# Review of minibinder designs against the CUB domain of procollagen C-endopeptidase enhancer 2

The starting design was an 80-residue minibinder that rested a helix and the edge of its sheet against a CUB domain of human procollagen C-endopeptidase enhancer 2. All structures and binding effects described here came from computation rather than measurement.

Target sequence: CGGILTGESGFIGSEGFPGVYPPNSKCTWKITVPEGKVVVLNFRFIDLESDNLCRYDFVDVYNGHANGQRIGRFCGTFRPGALVSSGNKMMVQMISDANTAGNGFMAMFSAA

Starting design: GPPEYPVYMILVDKNTGKKTAYDLGDLTEKEFYELAEFLLNRLKSKGEIKIIKKKSSITLILPKSYPTYSKLELIKDLNQ

Predicted complex (target, then binder):
């Protein structure tokens, strides 16, 4: 699960999407767009088991591929607005625990 | 810019015929075809995507790729 994605645009999504996402998993997507541009990420679907703090099943989005600031953490069914990286790299990470219910997520990225 | 269309995804349970609809938001025609390709690559062994293109909207109809998982059943039914 997860992957390394390089280019002007593309799609990422949870393992098994549009089916139910697996339990006890950690999947990482590392996105690189051309230098001089930033990554814009738009969620098109999100359906992760929710709680007020997204403690169990969530998608984290980070600037860069390592040690970058977290842009946000998401769960539930409400699609967040567009997320914009500070540079040409972004990392998306999905965590699930032993108990899962939902169809995961799908997002598209583009260079801006 | 290019015109955008509201895009909907309908999942159809193969056993019950139950349909669940999801709003994917507005996409350009180019983005829609990229999405369709992404989904086809994920579903190529599980059936086909049906596309209903109307003047003001596009609807994707997908078979549910796998049985609905319970939390206990998912471990047994995880695809490769």
């Amino acid at each position: 699960c997860g992957g390394i994605l390089t280019g002007e645009s593309g799609f990422i999504g949870s393992e098994g999407f549009p089916g139910v996402y697996p339990p006890n998993s950690k999947c990482t997507w590392k996105i690189t767009v051309p230098e001089g541009k930033v990554v814009v990420l738009n969620f098109r679907f999100i359906d992760l088991e929710s709680d007020n703090l997204c403690r169990y099943d969530f998608v984290d989005v980070y600037n860069g591929h390592a040690n970058g600031q977290r842009i946000g953490r998401f769960c539930g069914t409400f699609r967040p607005g567009a997320l914009v990286s500070s540079g040409n790299k972004m990392m998306v990470q999905m965590i699930s625990d032993a108990n899962t219910a939902g169809n995961g997520f799908m997002a598209m990225f583009s260079a801006a | 810019g290019p015109p955008e269309y509201p895009v909907y995804m309908i999942l159809v349970d193969k056993n019950t015929g139950k349909k669940t609809a999801y709003d994917l938001g507005d996409l350009t025609e180019k983005e829609f075809y990229e999405l369709a390709e992404f989904l086809l690559n994920r579903l190529k062994s599980k059936g086909e995507i049906k596309i209903i293109k109307k003047k003001s909207s596009i609807t994707l109809i997908l078979p549910k790729s796998y049985p609905t998982y319970s939390k206990l059943e998912l471990i047994k039914d995880l695809n490769q």

Along the binder's second strand, Asp23 and Asp26 made backbone hydrogen bonds to target Arg79 and Arg44, respectively, while Tyr22, Leu24 and Leu27 together covered target Arg44 and Phe45. From the first strand, Met9 lay against target Phe17 and Phe45, and Leu11 against target Pro18. The binder's helix spread Glu31, Glu34, Leu35 and Phe38 over a patch formed by target Phe11, Ile12, Met106 and Met108. Farther along, Leu39 and Arg42 met the target loop running from Ser14 to Gly19.

Each design was built on and compared with the reference, meaning the best design up to that point, initially the starting one.

Design 1. D23Q left predicted binding about the same. Binder Asp23 had made a backbone hydrogen bond to target Arg79, whereas glutamine only grazed target Arg44 and Arg79. Neither that bond nor the negative charge appeared essential.

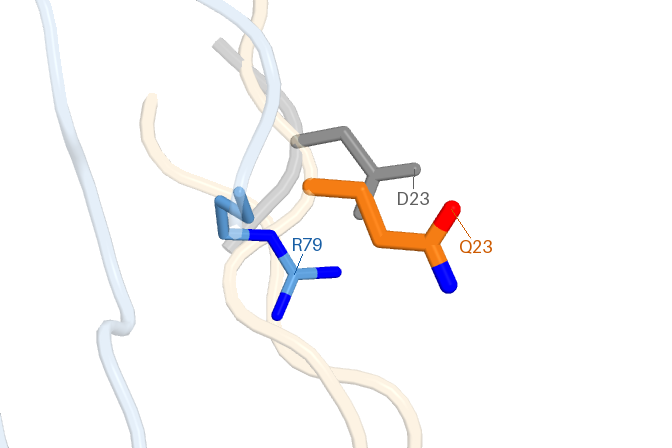
D23Q beside target Arg79, with the old side chain in gray, the new one in orange and the target in blue. Here and below, any dashes link polar atoms that lie close in one sampled model; some don't hold up in repeat predictions, and the text doesn't count them.

Design 2. K71L produced no clear change in predicted binding. Neither lysine nor leucine at this site on the binder's fifth strand kept contact with the target. Hydrogen bonds appeared elsewhere, from binder Glu34 to target Ser9 and from binder Arg42 to the backbone of target Gly13, without evident benefit.

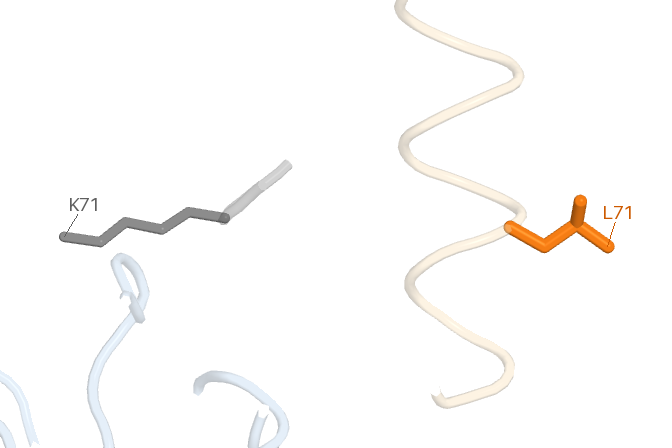
K71L, with the old binder laid onto the new pose and no target residue near enough to draw.

Design 3. Y69H+K71M was predicted to be neutral. Histidine gave up the faint contact between binder Tyr69 and target Val20, and position 71 still did not engage the target. The bond from binder Glu34 to target Ser9 appeared again, to no advantage.

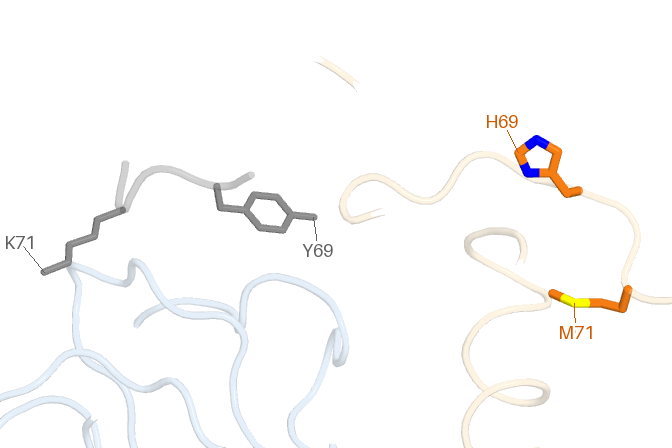
Y69H+K71M, with the old binder overlaid on the new pose and no target residue in drawing range.

Design 4. With Y69S, predicted binding again held level. Serine also lost the light touch on target Val20, suggesting that the aromatic ring in this binder loop contributed little at this stage.

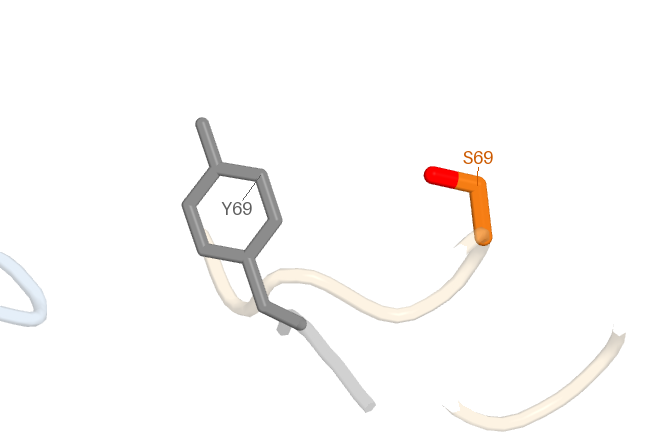
Y69S, with the old binder superimposed on the new pose and no target residue close enough to show.

Design 5. L39M brought neither a predicted gain nor a loss. On the binder's helix, Leu39 had rested against target Phe17; methionine kept that contact and also reached target Pro18. Either hydrophobic side chain seemed adequate, and the starting design remained the reference.

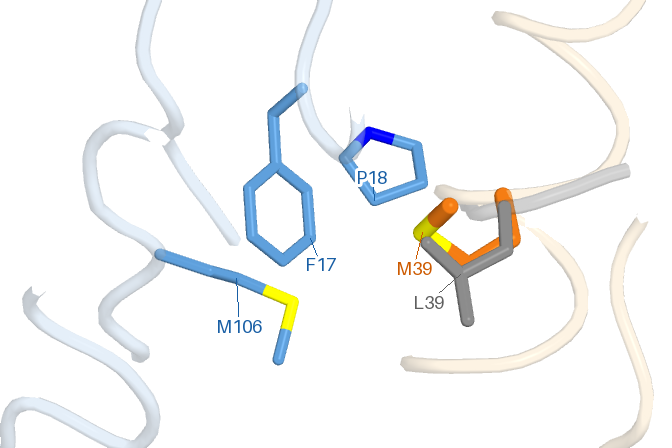
L39M with target Phe17, Pro18 and Met106.

Design 6. L27F was predicted to strengthen binding. Leu27, on the binder's second strand, had lain against target Arg44 alone, while phenylalanine spanned target Arg44 and Phe11. Binder Glu31 also gained a salt bridge with target Arg44. The broad ring probably fitted better between an aromatic neighbor and the arginine side chain. This design became the reference, carrying Phe27 forward.

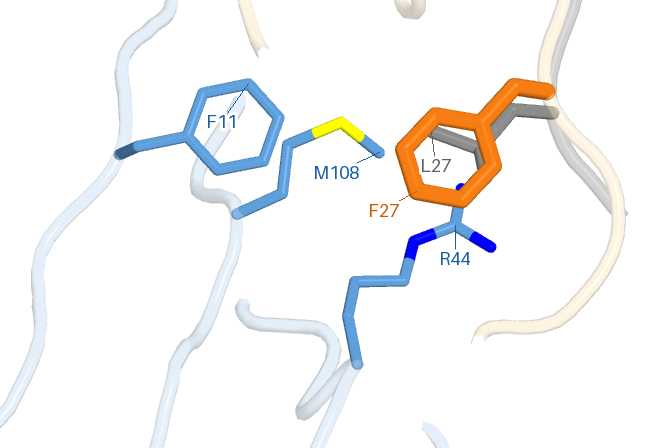
L27F with target Phe11, Arg44 and Met108.

Design 7. S65N made little difference to predicted binding. Binder Ser65 had skimmed target Gly16, Pro18, Gly19 and Val20 from a loop, and asparagine skimmed only the last two. Such marginal contacts were apparently easy to spare.

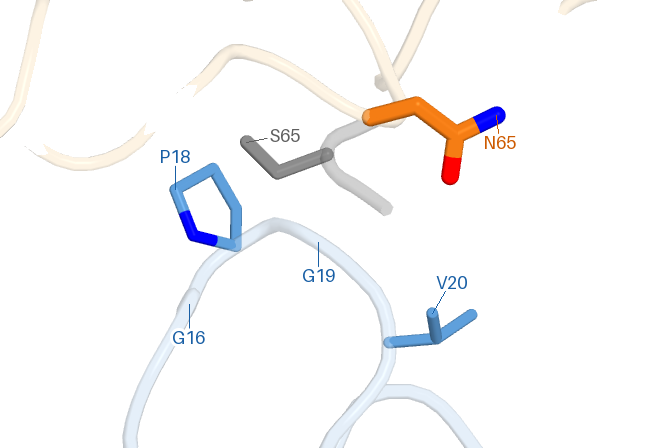
S65N near target Gly16, Pro18, Gly19 and Val20.

Design 8. L11V+F27L gave a predicted loss. Returning binder position 27 to leucine removed its contact with target Phe11. Binder Leu11 had brushed target Pro18 and Asn103, and valine brushed only Pro18. Elsewhere, binder Met9 and Leu24 came off target Phe45, Leu24 met target Met106 instead, and binder Glu31 lost its salt bridge. Undoing L27F plausibly explained much of the loss, although the share due to L11V was not isolated.

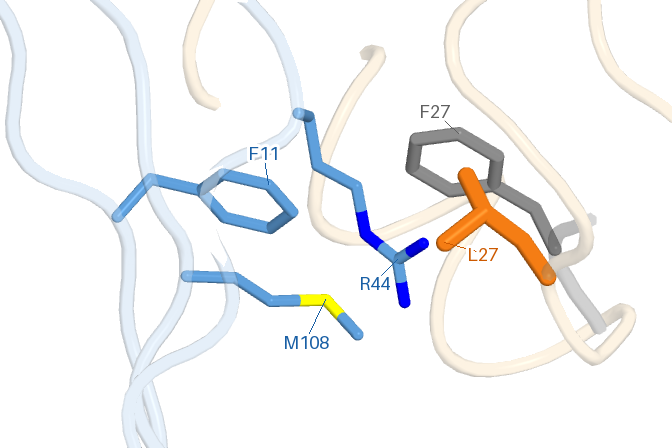
F27L with target Phe11, Arg44 and Met108.

Design 9. G47K had no appreciable predicted effect. This binder loop position made no lasting target contact as either glycine or lysine, so the added charge presumably found no partner.

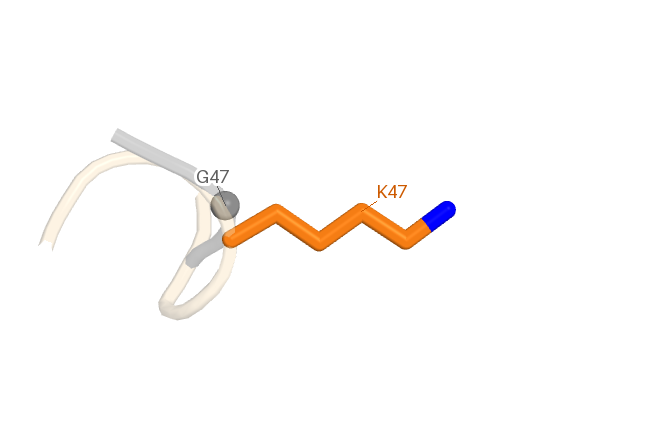
G47K, with no target residue near enough to draw.

Design 10. F27R was predicted to diminish binding sharply. Binder Phe27 had lain against target Phe11 and Arg44, but the arginine design could not be placed reliably, leaving its contacts unknown. A likely cause was the loss of the ring combined with a positive charge next to target Arg44.

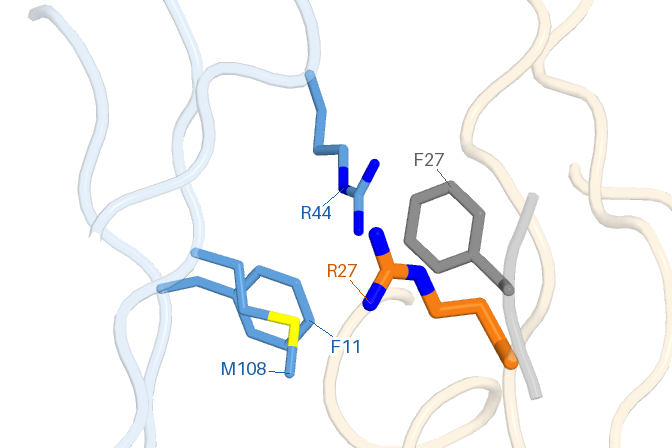
F27R with target Phe11, Arg44 and Met108.

Design 11. L24E caused a large predicted loss. Binder Leu24 had pressed its side chain against target Phe45 while making backbone hydrogen bonds to target Arg44 and Arg79. No trustworthy arrangement emerged with glutamate. Despite the nearby arginines, this side chain seemed to occupy a hydrophobic site, where burying a carboxylate would be costly.

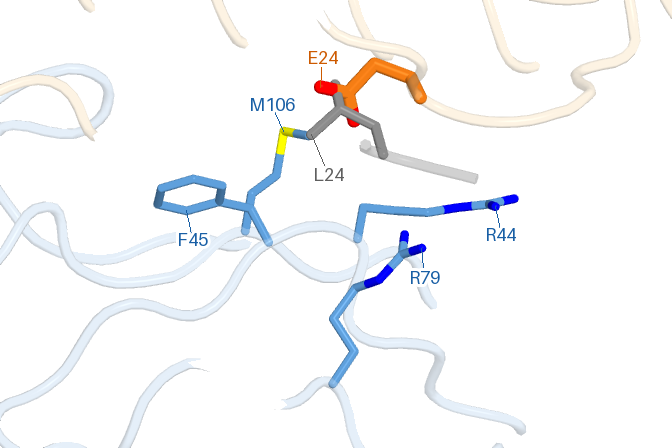
L24E among target Arg44, Phe45, Arg79 and Met106.

Design 12. Predicted binding was essentially unchanged by P67V. Binder Pro67, in a loop, had no persistent target contact, and valine just reached target Pro18, apparently too lightly to matter.

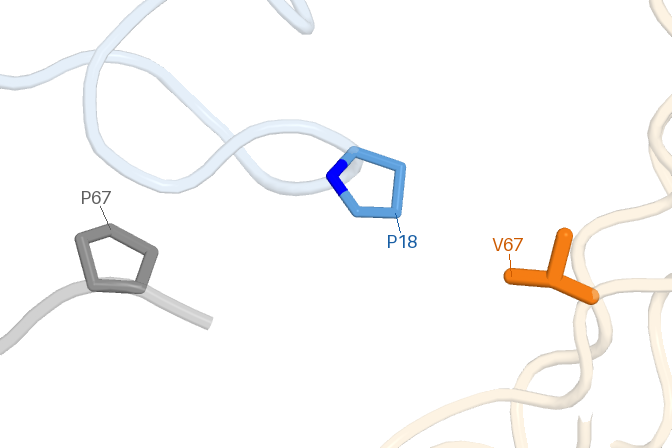
P67V near target Pro18, with the old binder laid onto the new pose.

Design 13. K64Q was on a par with the reference in predicted binding. Binder Lys64 had made glancing contacts with target Pro18, Gly19 and Asn103, of which glutamine retained only Asn103. Like positions 65 and 67, this loop site seemed peripheral.

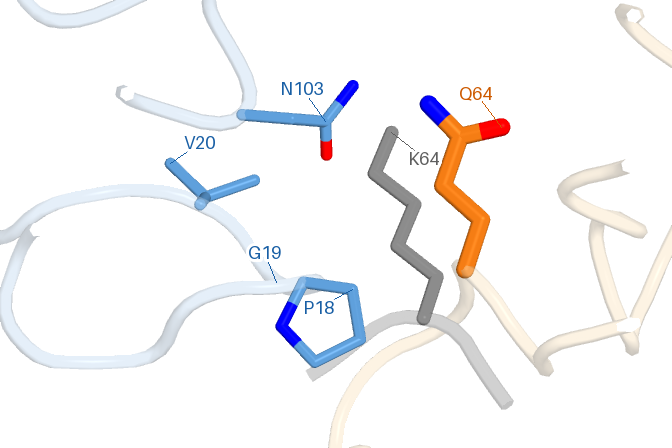
K64Q near target Pro18, Gly19, Val20 and Asn103.

Design 14. L24E+S65L was predicted to weaken binding greatly. The reference had binder Leu24 seated at target Arg44, Phe45 and Arg79, and Ser65 at the fringe of the loop around target Pro18; the new design had no dependable placement. L24E alone had behaved similarly and was probably responsible, and S65L did not rescue it.

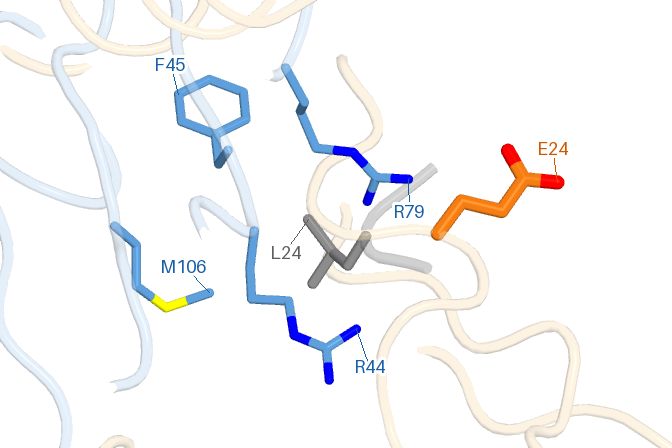
L24E with target Arg44, Phe45, Arg79 and Met106, the variant laid onto the earlier design's pose.

Design 15. F27Q+E73Q resulted in a predicted loss. Glutamine at binder position 27 lost target Phe11 and only grazed target Arg44, and the backbone hydrogen bond from binder Leu24 to that arginine disappeared. Binder position 73 had no stable target contact before or after. The missing ring was the likelier cause, consistent with the leucine and arginine designs, though neither substitution was tested alone.

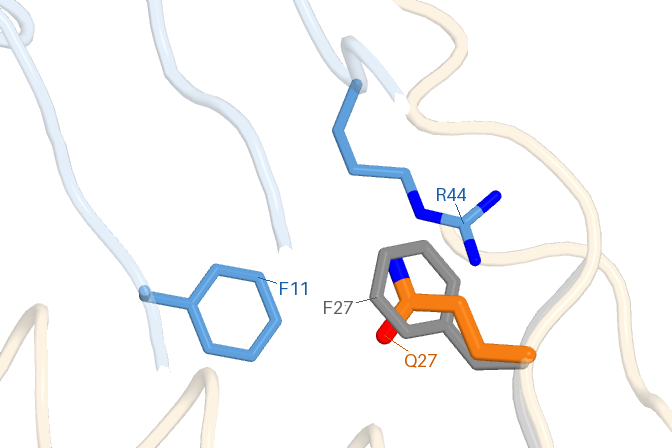
F27Q with target Phe11 and Arg44.

Design 16. R42Q delivered a large predicted gain. From the binder's helix, Arg42 had hydrogen-bonded to the backbone of target Ser14 and Phe17, and glutamine kept only the Ser14 bond. Binder Met9 gained contact with target Pro18, while the salt bridge between binder Glu31 and target Arg44 was lost. These contacts did not readily explain so large an effect. Perhaps a shorter, neutral amide settled against the loop backbone at a lower cost in shed water. This design became the reference, with Phe27 and Gln42.

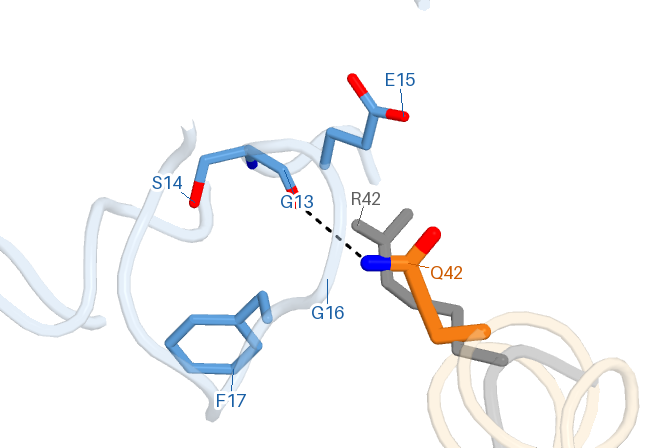
R42Q beside target Gly13, Ser14, Glu15, Gly16 and Phe17.

Design 17. S45I+L72I was predicted to boost binding. Binder position 45, in a loop, had no sustained target contact in either form, and position 72, on the fifth strand, lay against target Pro18 in both. A backbone-to-backbone hydrogen bond appeared between binder Gln42 and target Gly16. The pair may have subtly adjusted how the helix met that loop, but neither substitution could be credited separately. Both were carried into the new reference.

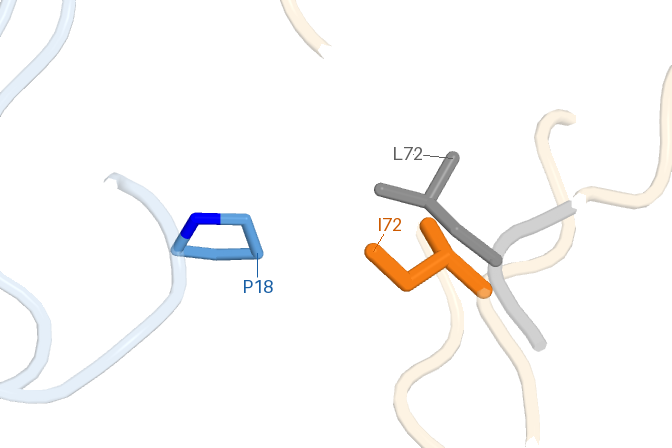
L72I beside target Pro18.

Design 18. M9Y led to a steep predicted loss. Binder Met9 had contacted target Phe17, Pro18 and Phe45, whereas tyrosine kept only the two phenylalanines. Binder Leu11, Leu24 and Phe27 also lost their packing against target Pro18, Phe45 and Met108, respectively. Such widespread loosening suggested that the bulky, rigid ring propped the surfaces apart where flexible methionine had fitted.

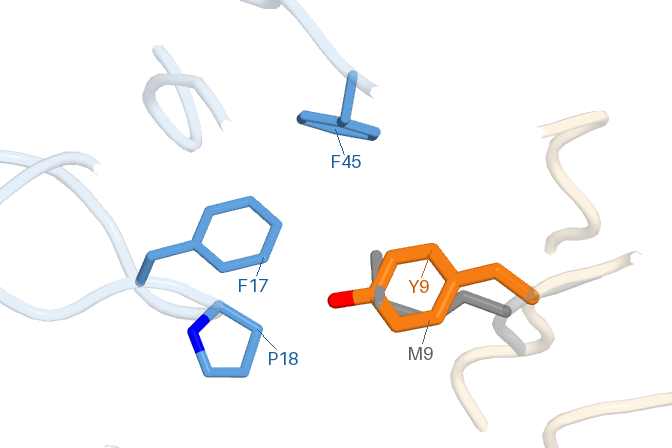
M9Y with target Phe17, Pro18 and Phe45.

Design 19. Y22F scarcely altered predicted binding. Both rings lay against target Phe45 from the binder's second strand, so the hydroxyl appeared dispensable. The reference kept Tyr22.

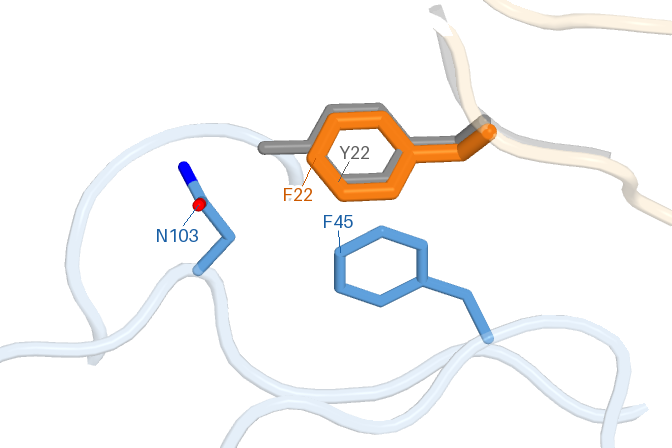
Y22F with target Phe45 and Asn103.

The best overall was design 17, which carried L27F+R42Q+S45I+L72I and showed a large predicted gain over the start, with a confidently modelled interface.

Final design: GPPEYPVYMILVDKNTGKKTAYDLGDFTEKEFYELAEFLLNQLKIKGEIKIIKKKSSITLILPKSYPTYSKIELIKDLNQ

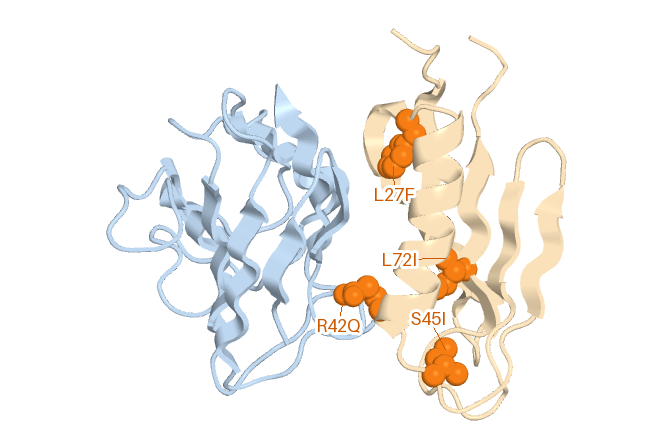
The whole final complex, with the target in pale blue, the binder in pale orange and side chains that differ from the start as orange spheres.

In that model, binder Phe27 lay against target Phe11, Arg44 and Met108. Binder Gln42 hydrogen-bonded to the backbone of target Gly13, Ser14 and Gly16, the last through its own backbone, and rested on target Phe17. Binder Leu11, Leu43 and Ile72 gathered at target Pro18, while binder Lys44 formed a salt bridge with target Glu15 and binder Tyr69 a hydrogen bond with target Asn103.

Overall, the predictions favored close hydrophobic cover of target Phe11, Phe17, Pro18 and Phe45, flanked by backbone hydrogen bonds. On the binder, they preferred phenylalanine at 27, neutral glutamine over arginine at 42, nonpolar leucine at 24, flexible methionine at 9, and isoleucines at 45 and 72 as a pair. Either aromatic ring served at 22, and either leucine or methionine at 39. Binder Leu35 and Phe38 covered target Phe11 and Met106 but were never varied, while the substitutions tried at 23, 47, 64, 65, 67, 69 and 71 mattered little. The predictions argued against an acid at 24, a bulky ring at 9, and a smaller, polar or positively charged replacement for Phe27.